User: The target is a blue (type 1) copper domain-containing protein from Actinomycetota, possibly just one domain of it.

Target sequence: MTSRFLSPLIAVALFALGACGGERASSASAPTGVDLEVRAIDGIVWNANDYAATATDGALTIFGANDSSLPHNLHVLDKDGKDVGKALDLASPGSSGTLQVTVAPGEYRIVCLIPGHTNMDSKLVVS

Starting binder sequence: SELREGFSPDEREQFEWFLEPFRKLLSRGEPSRRELRRFYNDVKAMPNPKVREAMLEEIDEYFQ

Predicted structure:
């Protein structure tokens, strides 16, 4: 096998150069009127560790986007780890969508349930 | 590779969720250095060290 583009040494040097600025994939902007914006970003993380939102009549509208190169999904879990509603599929890099969940005020989790993505587990406080 | 011989079903599933995006990246011919760097950095960020090392070895073997 010949590696014309990457040897272990060359790959290490390339990764030491850092990332180019403005790396976002084609990322859609959140529509007006959403209660919360959540983005999956490079490094297998959400764009925040803590989120806060105010529900309108017990409903929370979340805009989710995949600004990374890996597949993801967006689940809202209650404190017992149960899905509050449906999940948002963010399997394609650059994809986005909206998710509406029924929530009482309280503490929730925003998670990606793809195996191996356990760092993607952010707190959500709903008021 | 030899690292995969000891995978639990869960570790094998985690590995496949990284291997499939790698295969997609390669399916379009030569990925750019930027695309490879992004993927490599994501592999380095995965939480499970056993799966991480196996996926890093897979990348190295493909390009060796």
């Amino acid at each position: 096998m010949t590696s014309r583009f990457l040897s272990p040494l060359i790959a290490v040097a390339l990764f030491a150069l850092g990332a180019c600025g403005g790396e976002r994939a084609s990322s859609a902007s959140a529509p007006t009127g959403v209660d919360l914006e959540v983005r999956a970003i490079d490094g297998i993380v959400w764009n925040a560790n803590d989120y806060a939102a105010t529900a309108t009549d017990g409903a929370l509208t979340i805009f989710g986007a995949n600004d990374s190169s890996l597949p993801h999904n967006l689940h809202v879990l209650d404190k017992d780890g149960k899905d509050v509603g449906k999940a948002l599929d963010l399997a394609s890099p650059g994809s986005s969508g909206t998710l509406q969940v029924t929530v009482a005020p309280g503490e929730y989790r925003i998670v990606c349930l793809i195996p191996g993505h356990t760092n993607m587990d952010s707190k959500l406080v709903v008021s | 590779s030899e690292l995969r011989e000891g995978f639990s079903p869960d570790e094998r599933e985690q590995f496949e969720w990284f291997l499939e995006p790698f295969r997609k990246l390669l399916s379009r011919g030569e990925p750019s250095r930027r695309e490879l760097r992004r993927f490599y950095n994501d592999v380095k960020a995965m939480p499970n060290p056993k799966v991480r090392e196996a996926m890093l070895e897979e990348i190295d073997e493909y390009f060796q």

Model: Every structure and every effect on binding described here is a computational prediction, and none is an experimental measurement.

User: What happens with Q14->V/L36->M in the binder?

Model: Predicted binding is essentially unchanged, so the starting design remains the parent sequence. Binder Q14, in helix 2, rests against target P115 and G116, and valine reaches the same residues. That suggests the contact can do without glutamine's amide. Position 36, in helix 3, makes no consistent contact with the target as either leucine or methionine.

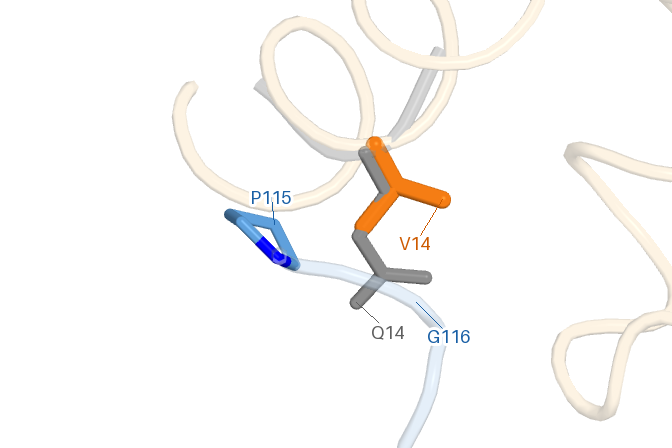
Q14->V beside target P115 and G116, with the old side chain in gray, the new one in orange and target residues in blue. These views use one predicted model apiece and draw its polar contacts as dashes; the discussion ignores those that don't recur across predictions.

User: How does N41->I/D42->Y fare?

Model: It ranks far lower and is dropped. Both changes are in helix 3. Binder N41 has no regular partner on the target, but binder D42 hydrogen bonds to target S69 and the backbone of G43, and lies against L70. It also sits near the target's own D42, an acid that shares its number.

The mutant cannot be placed reliably on the target, so its contacts are unknown. A bulky ring may disrupt the aspartate's polar site, although this pair does not separate the two changes.

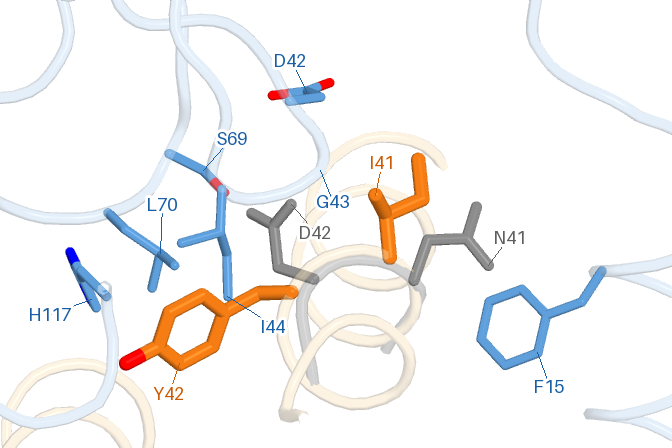
N41->I/D42->Y laid onto the parent's pose, near target D42, G43, I44, S69 and L70.

User: What about E30->D/A45->V?

Model: Predicted binding is improved, and this mutant becomes the parent sequence. Binder position 30 is in a loop and has no lasting target contact with either acid. Position 45, in helix 3, meets target G43 both before and after, while binder D42 gains a contact with target I44.

Glycine has no side chain, so valine's extra methyl groups may fill space beside it that alanine leaves open. That is a plausible source of the gain, but neither change is tested alone.

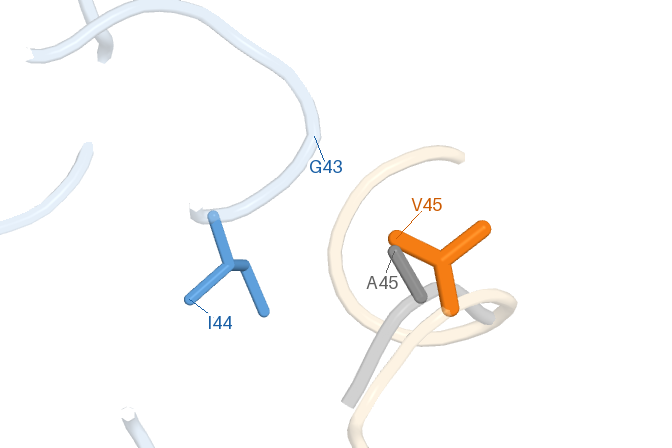
A45->V next to target G43 and I44.

User: What does W17->F do?

Model: This mutant ranks lower, and the parent keeps its tryptophan. Binder W17, in helix 2, spreads across target P71, I114 and P115. Phenylalanine holds on to I114 and P115 but loses P71. Proline rings stack well against aromatic faces, so reduced coverage of this patch may contribute to the drop.

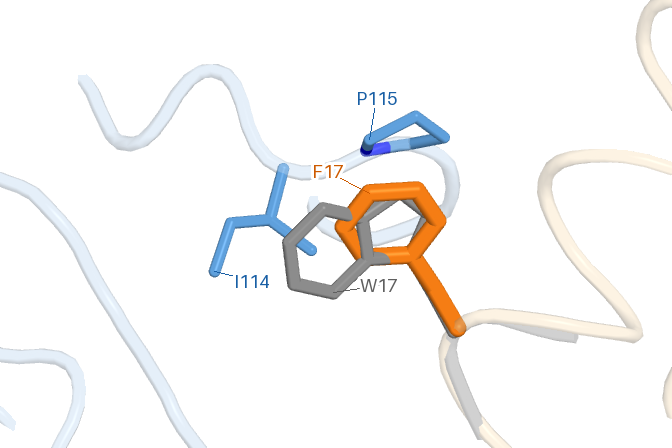
W17->F by target I114 and P115, with the old binder laid onto the new pose.

User: And D42->N in the binder?

Model: Predicted binding is sharply reduced, so the change is discarded. Asparagine keeps the hydrogen bonds to target S69 and the G43 backbone, as well as the L70 contact. It even replaces the close approach of two negative charges with a hydrogen bond to target D42. Its contact with target I44 goes, and binder P47 parts from target N119.

Those small losses do not readily explain so large a fall. The carboxylate itself may matter, despite its acidic neighbor on the target.

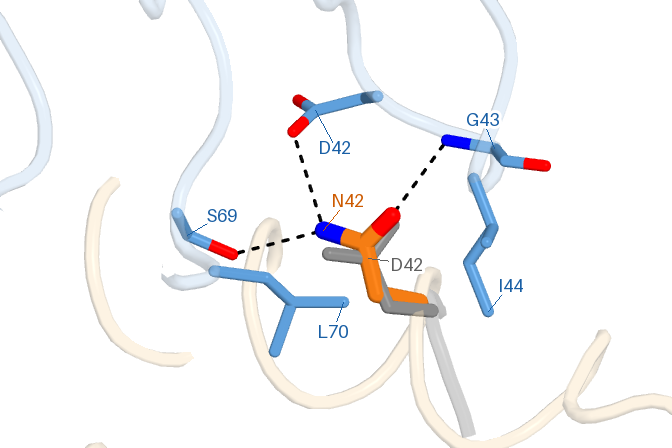
D42->N among target D42, G43, I44, S69 and L70.

User: Where does M46->I land?

Model: It ranks higher and is carried forward, giving a parent sequence with E30->D/A45->V/M46->I. Binder position 46 is in the loop after helix 3 and only grazes target I44, whether it is methionine or isoleucine. The differences appear on either side: binder V45 now reaches target I44, and binder P47 loses target N119.

The effect may therefore be indirect, with the less flexible, branched isoleucine settling the end of the helix so that valine meets a hydrophobic partner.

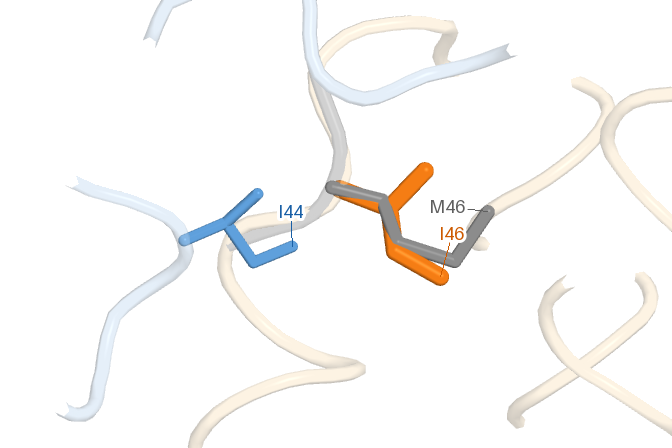
M46->I near target I44.

User: What is the result of R38->H/D42->E?

Model: Predicted binding is reduced, and the parent sequence stands. Binder R38, in helix 3, forms a salt bridge with target D42 and a hydrogen bond to the backbone of D67. Histidine, shorter and mostly neutral, offers only a hydrogen bond to target D42.

Binder E42 keeps the links to target G43, S69 and L70 and adds hydrogen bonds to the I44 and S69 backbones. It is still close to the target's acid, and the binder sits differently overall. The lost salt bridge or the longer acid could be responsible, but the added hydrogen bonds evidently do not compensate.

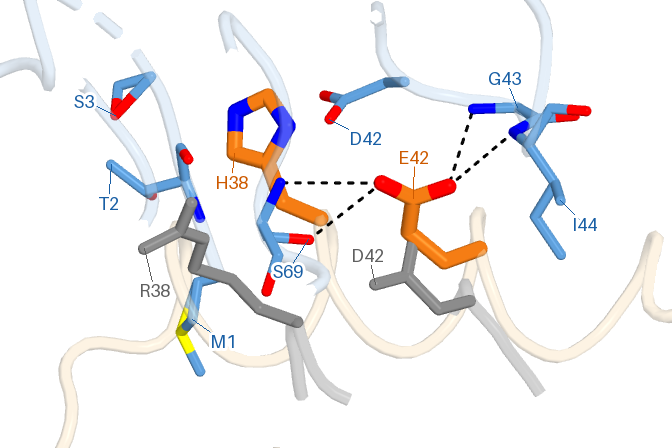
R38->H/D42->E with target D42, G43, I44 and S69.

User: How about D42->V in the binder?

Model: That ranks far below the parent and is not kept. No dependable bound arrangement emerges. Valine's side chain cannot make the hydrogen bonds that aspartate makes to target G43 and S69, and a nonpolar surface for target L70 is probably a poor substitute.

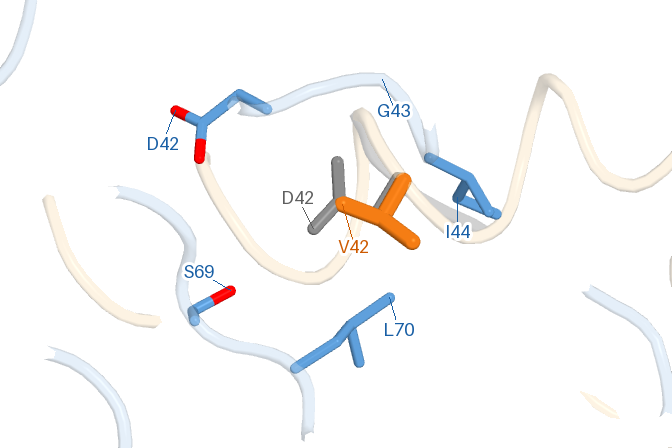
D42->V laid onto the parent's pose, beside target D42, G43, I44, S69 and L70.

User: What if binder position 42 takes a positive charge, D42->K?

Model: Predicted binding falls steeply, so aspartate stays. On charge alone, lysine looks like a partner for target D42, yet the prediction finds no convincing way to dock this mutant. Lysine cannot accept hydrogen bonds as aspartate does, and it would put another positive charge one helical turn from binder R38. Either could outweigh the attraction.

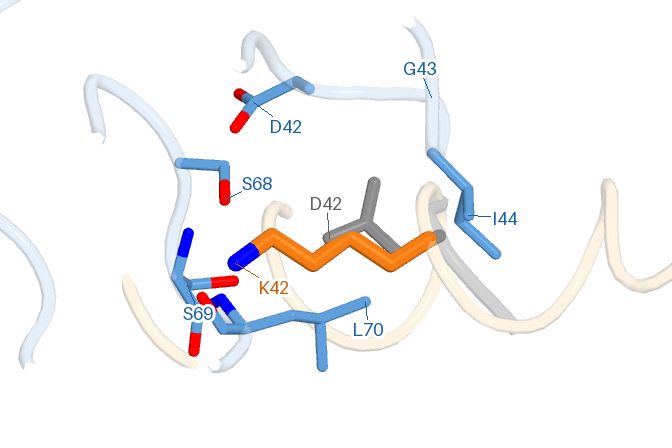
D42->K laid onto the parent's pose, near target D42, G43, S68, S69 and L70.

User: What comes of F18->H/R34->I?

Model: The mutant ranks much lower and is set aside. In the parent, binder F18 in helix 2 nestles against target I44, G116 and H117. Histidine hydrogen bonds to H117 and touches L70, but gives up I44 and G116. Binder position 34, in helix 3, goes from having no regular contact to touching target E23.

A smaller, polar ring probably suits the hydrophobic surface of I44 poorly, though the change at 34 may share the cost.

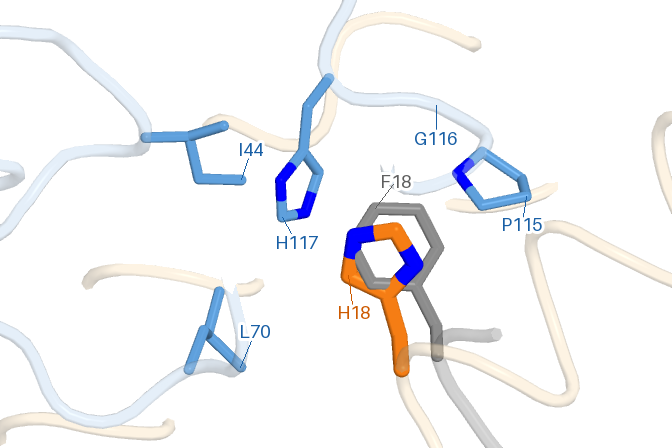
F18->H with target I44, L70, P115, G116 and H117.

User: How does W17->Y compare with the parent?

Model: It ranks about level, and the parent sequence is retained. Tyrosine contacts target I114 and P115 and loses P71, just as phenylalanine does. Since only phenylalanine ranks lower, losing P71 cannot be the whole explanation there. Tyrosine and tryptophan both have a polar group on the ring system, which might suit this site, but the contacts do not settle it.

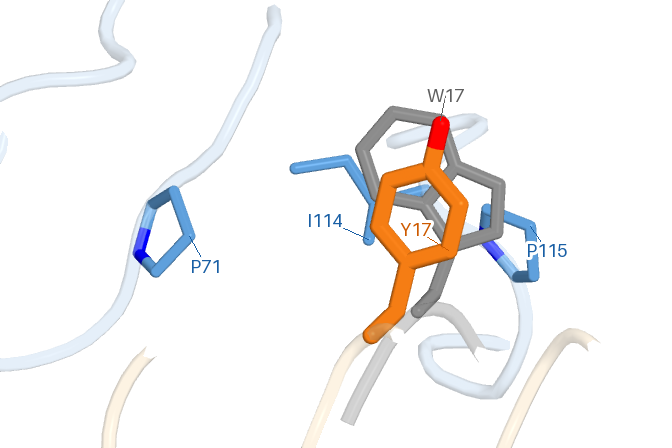
W17->Y beside target P71, I114 and P115.

User: What do Q14->S/F39->W do together?

Model: They reduce predicted binding, and neither is adopted. Serine at binder position 14 still meets target P115 but no longer G116, which glutamine and valine both reach. Binder F39, in helix 3, leans on target L70, whereas tryptophan only brushes L70 and S69.

Serine may be too small and tryptophan too bulky to seat well. Both sites lose contact, so the drop cannot be assigned to one.

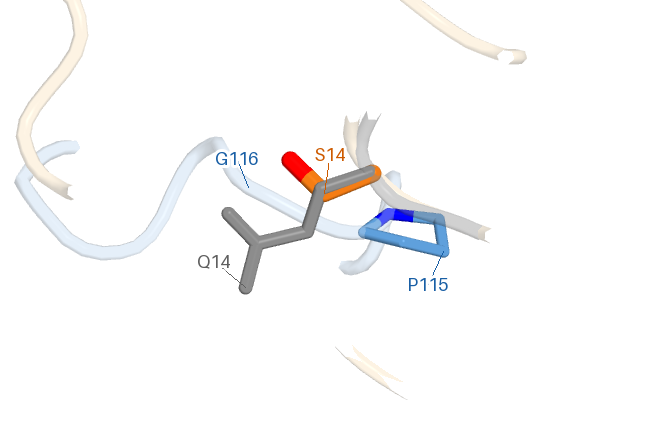
Q14->S by target P115 and G116, with the old binder laid onto the new pose.

User: And P21->Q/L26->I?

Model: Predicted binding is about the same, so the parent sequence does not change. Both positions are in binder helix 2. Glutamine lies against target L70 and P71 as proline does, and position 26 has no consistent contact either way.

The binder does settle into a different position. Its W17 gains target L70 and H117 but loses P115, its F18 loses H117, its V45 loses I44, and its P47 regains N119. These exchanges appear to balance out.

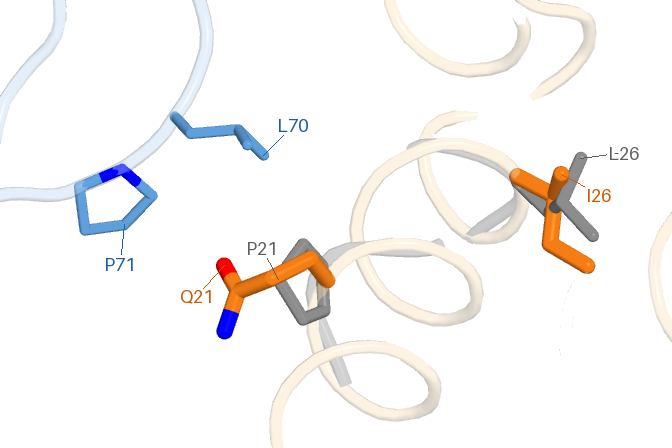
P21->Q/L26->I with target L70 and P71, the old binder laid onto the new pose.

User: What is predicted for E13->K/F18->M?

Model: A lower rank, so both changes are left behind. Binder position 13, in helix 2, touches target P115 with either charge. Methionine at 18 leaves target I44, G116 and H117 for L70, and binder D42 loses its hydrogen bond to target S69.

As with histidine, replacing F18 coincides with losing I44 and G116. This suggests that the phenyl ring's shape matters as well as its hydrophobicity, although both mutants carry a second change.

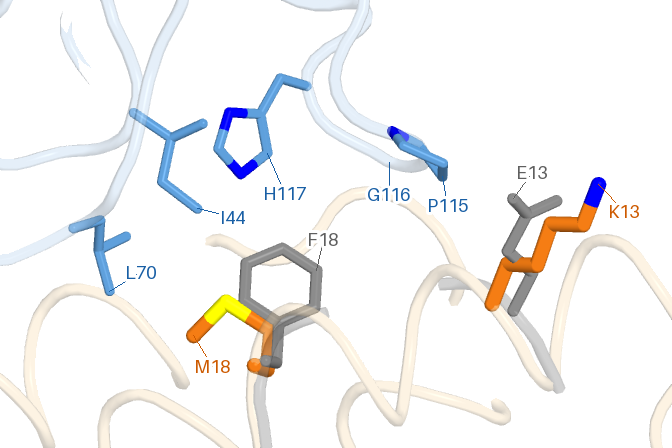
E13->K/F18->M with target I44, L70, P115, G116 and H117.

User: How does the binder do with D42->L?

Model: Predicted binding is greatly reduced, and the mutant is rejected. Its placement is too uncertain to read contacts from. Leucine branches at the same point as aspartate but is nonpolar, so a roughly similar shape seems insufficient beside target G43 and S69.

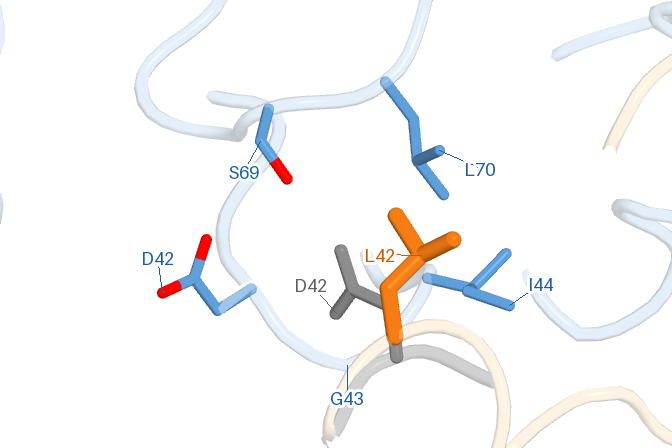
D42->L laid onto the parent's pose, among target D42, G43, I44, S69 and L70.

User: What about R38->S?

Model: It ranks lower, and arginine is kept. Serine hydrogen bonds to target D42 and S69 as the binder repositions, but the salt bridge to target D42 and the bond to the D67 backbone are gone. This single change supports a role for arginine's reach and charge, which may also offset the repulsion between the binder's and the target's D42.

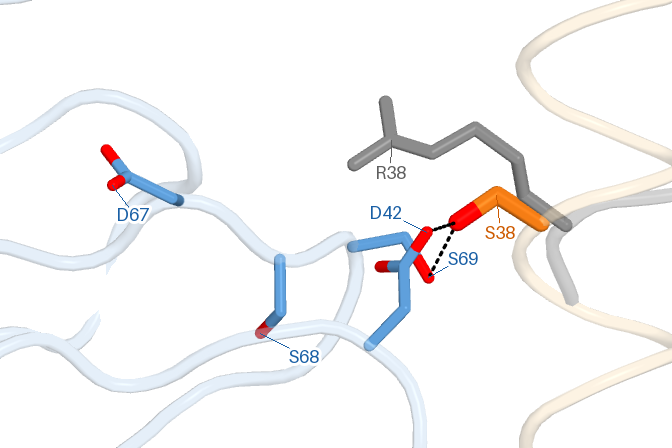
R38->S near target D42, D67, S68 and S69.

User: What does D42->Y do by itself in the binder?

Model: Predicted binding is far weaker, and the parent sequence holds. Again no trustworthy complex emerges. Tyrosine is enough to cause a large drop in this parent, so the earlier result may owe little to N41->I. Its hydroxyl probably sits too far out to replace aspartate's hydrogen bonds to target G43 and S69.

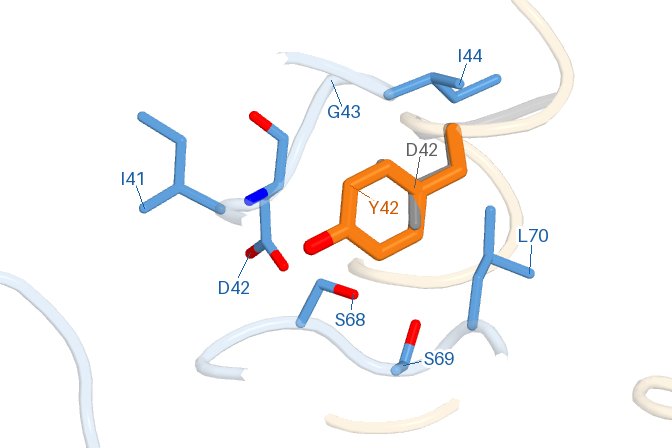
D42->Y laid onto the parent's pose, near target D42, G43, I44, S69 and L70.

User: Which design is best overall?

Model: The one carrying E30->D/A45->V/M46->I, which ranks higher than the start and has a confidently predicted interface.

Final binder sequence: SELREGFSPDEREQFEWFLEPFRKLLSRGDPSRRELRRFYNDVKVIPNPKVREAMLEEIDEYFQ

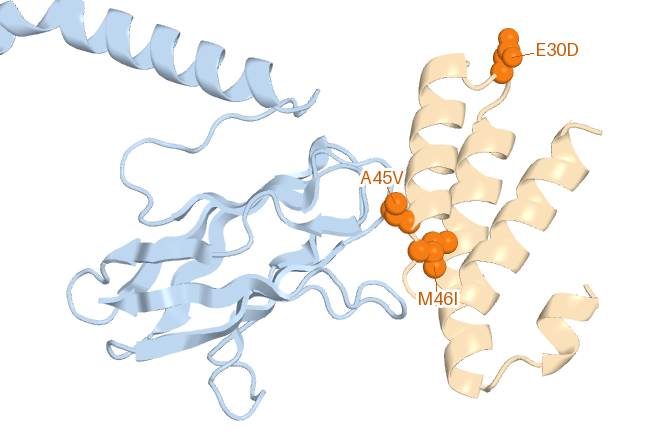
The final complex, with the target in pale blue, the binder in pale orange and the side chains that differ from the start as orange spheres.

User: What does this target want from a binder?

Model: On binder helix 3, the predictions favor a short acid at 42, hydrogen bonded to target G43 and S69, and arginine at 38, reaching target D42 and D67. They favor valine at 45 against target G43 and I44, though it arrives together with D30, and isoleucine at 46 just behind it. F39 supplies a hydrophobic contact with target L70.

On helix 2, they favor tryptophan or tyrosine at 17 over target I114 and P115, and phenylalanine at 18 against target I44, G116 and H117. Position 14 tolerates glutamine or valine, and 21 proline or glutamine.

Above all, the predictions argue against replacing binder D42 with a neutral, hydrophobic, aromatic or positive residue, however unfavorable its acidic neighbor looks. They also disfavor shortening R38 and putting phenylalanine at 17. With less certainty, because the changes come in pairs, they disfavor histidine or methionine at 18, serine at 14, tryptophan at 39 and glutamate at 42.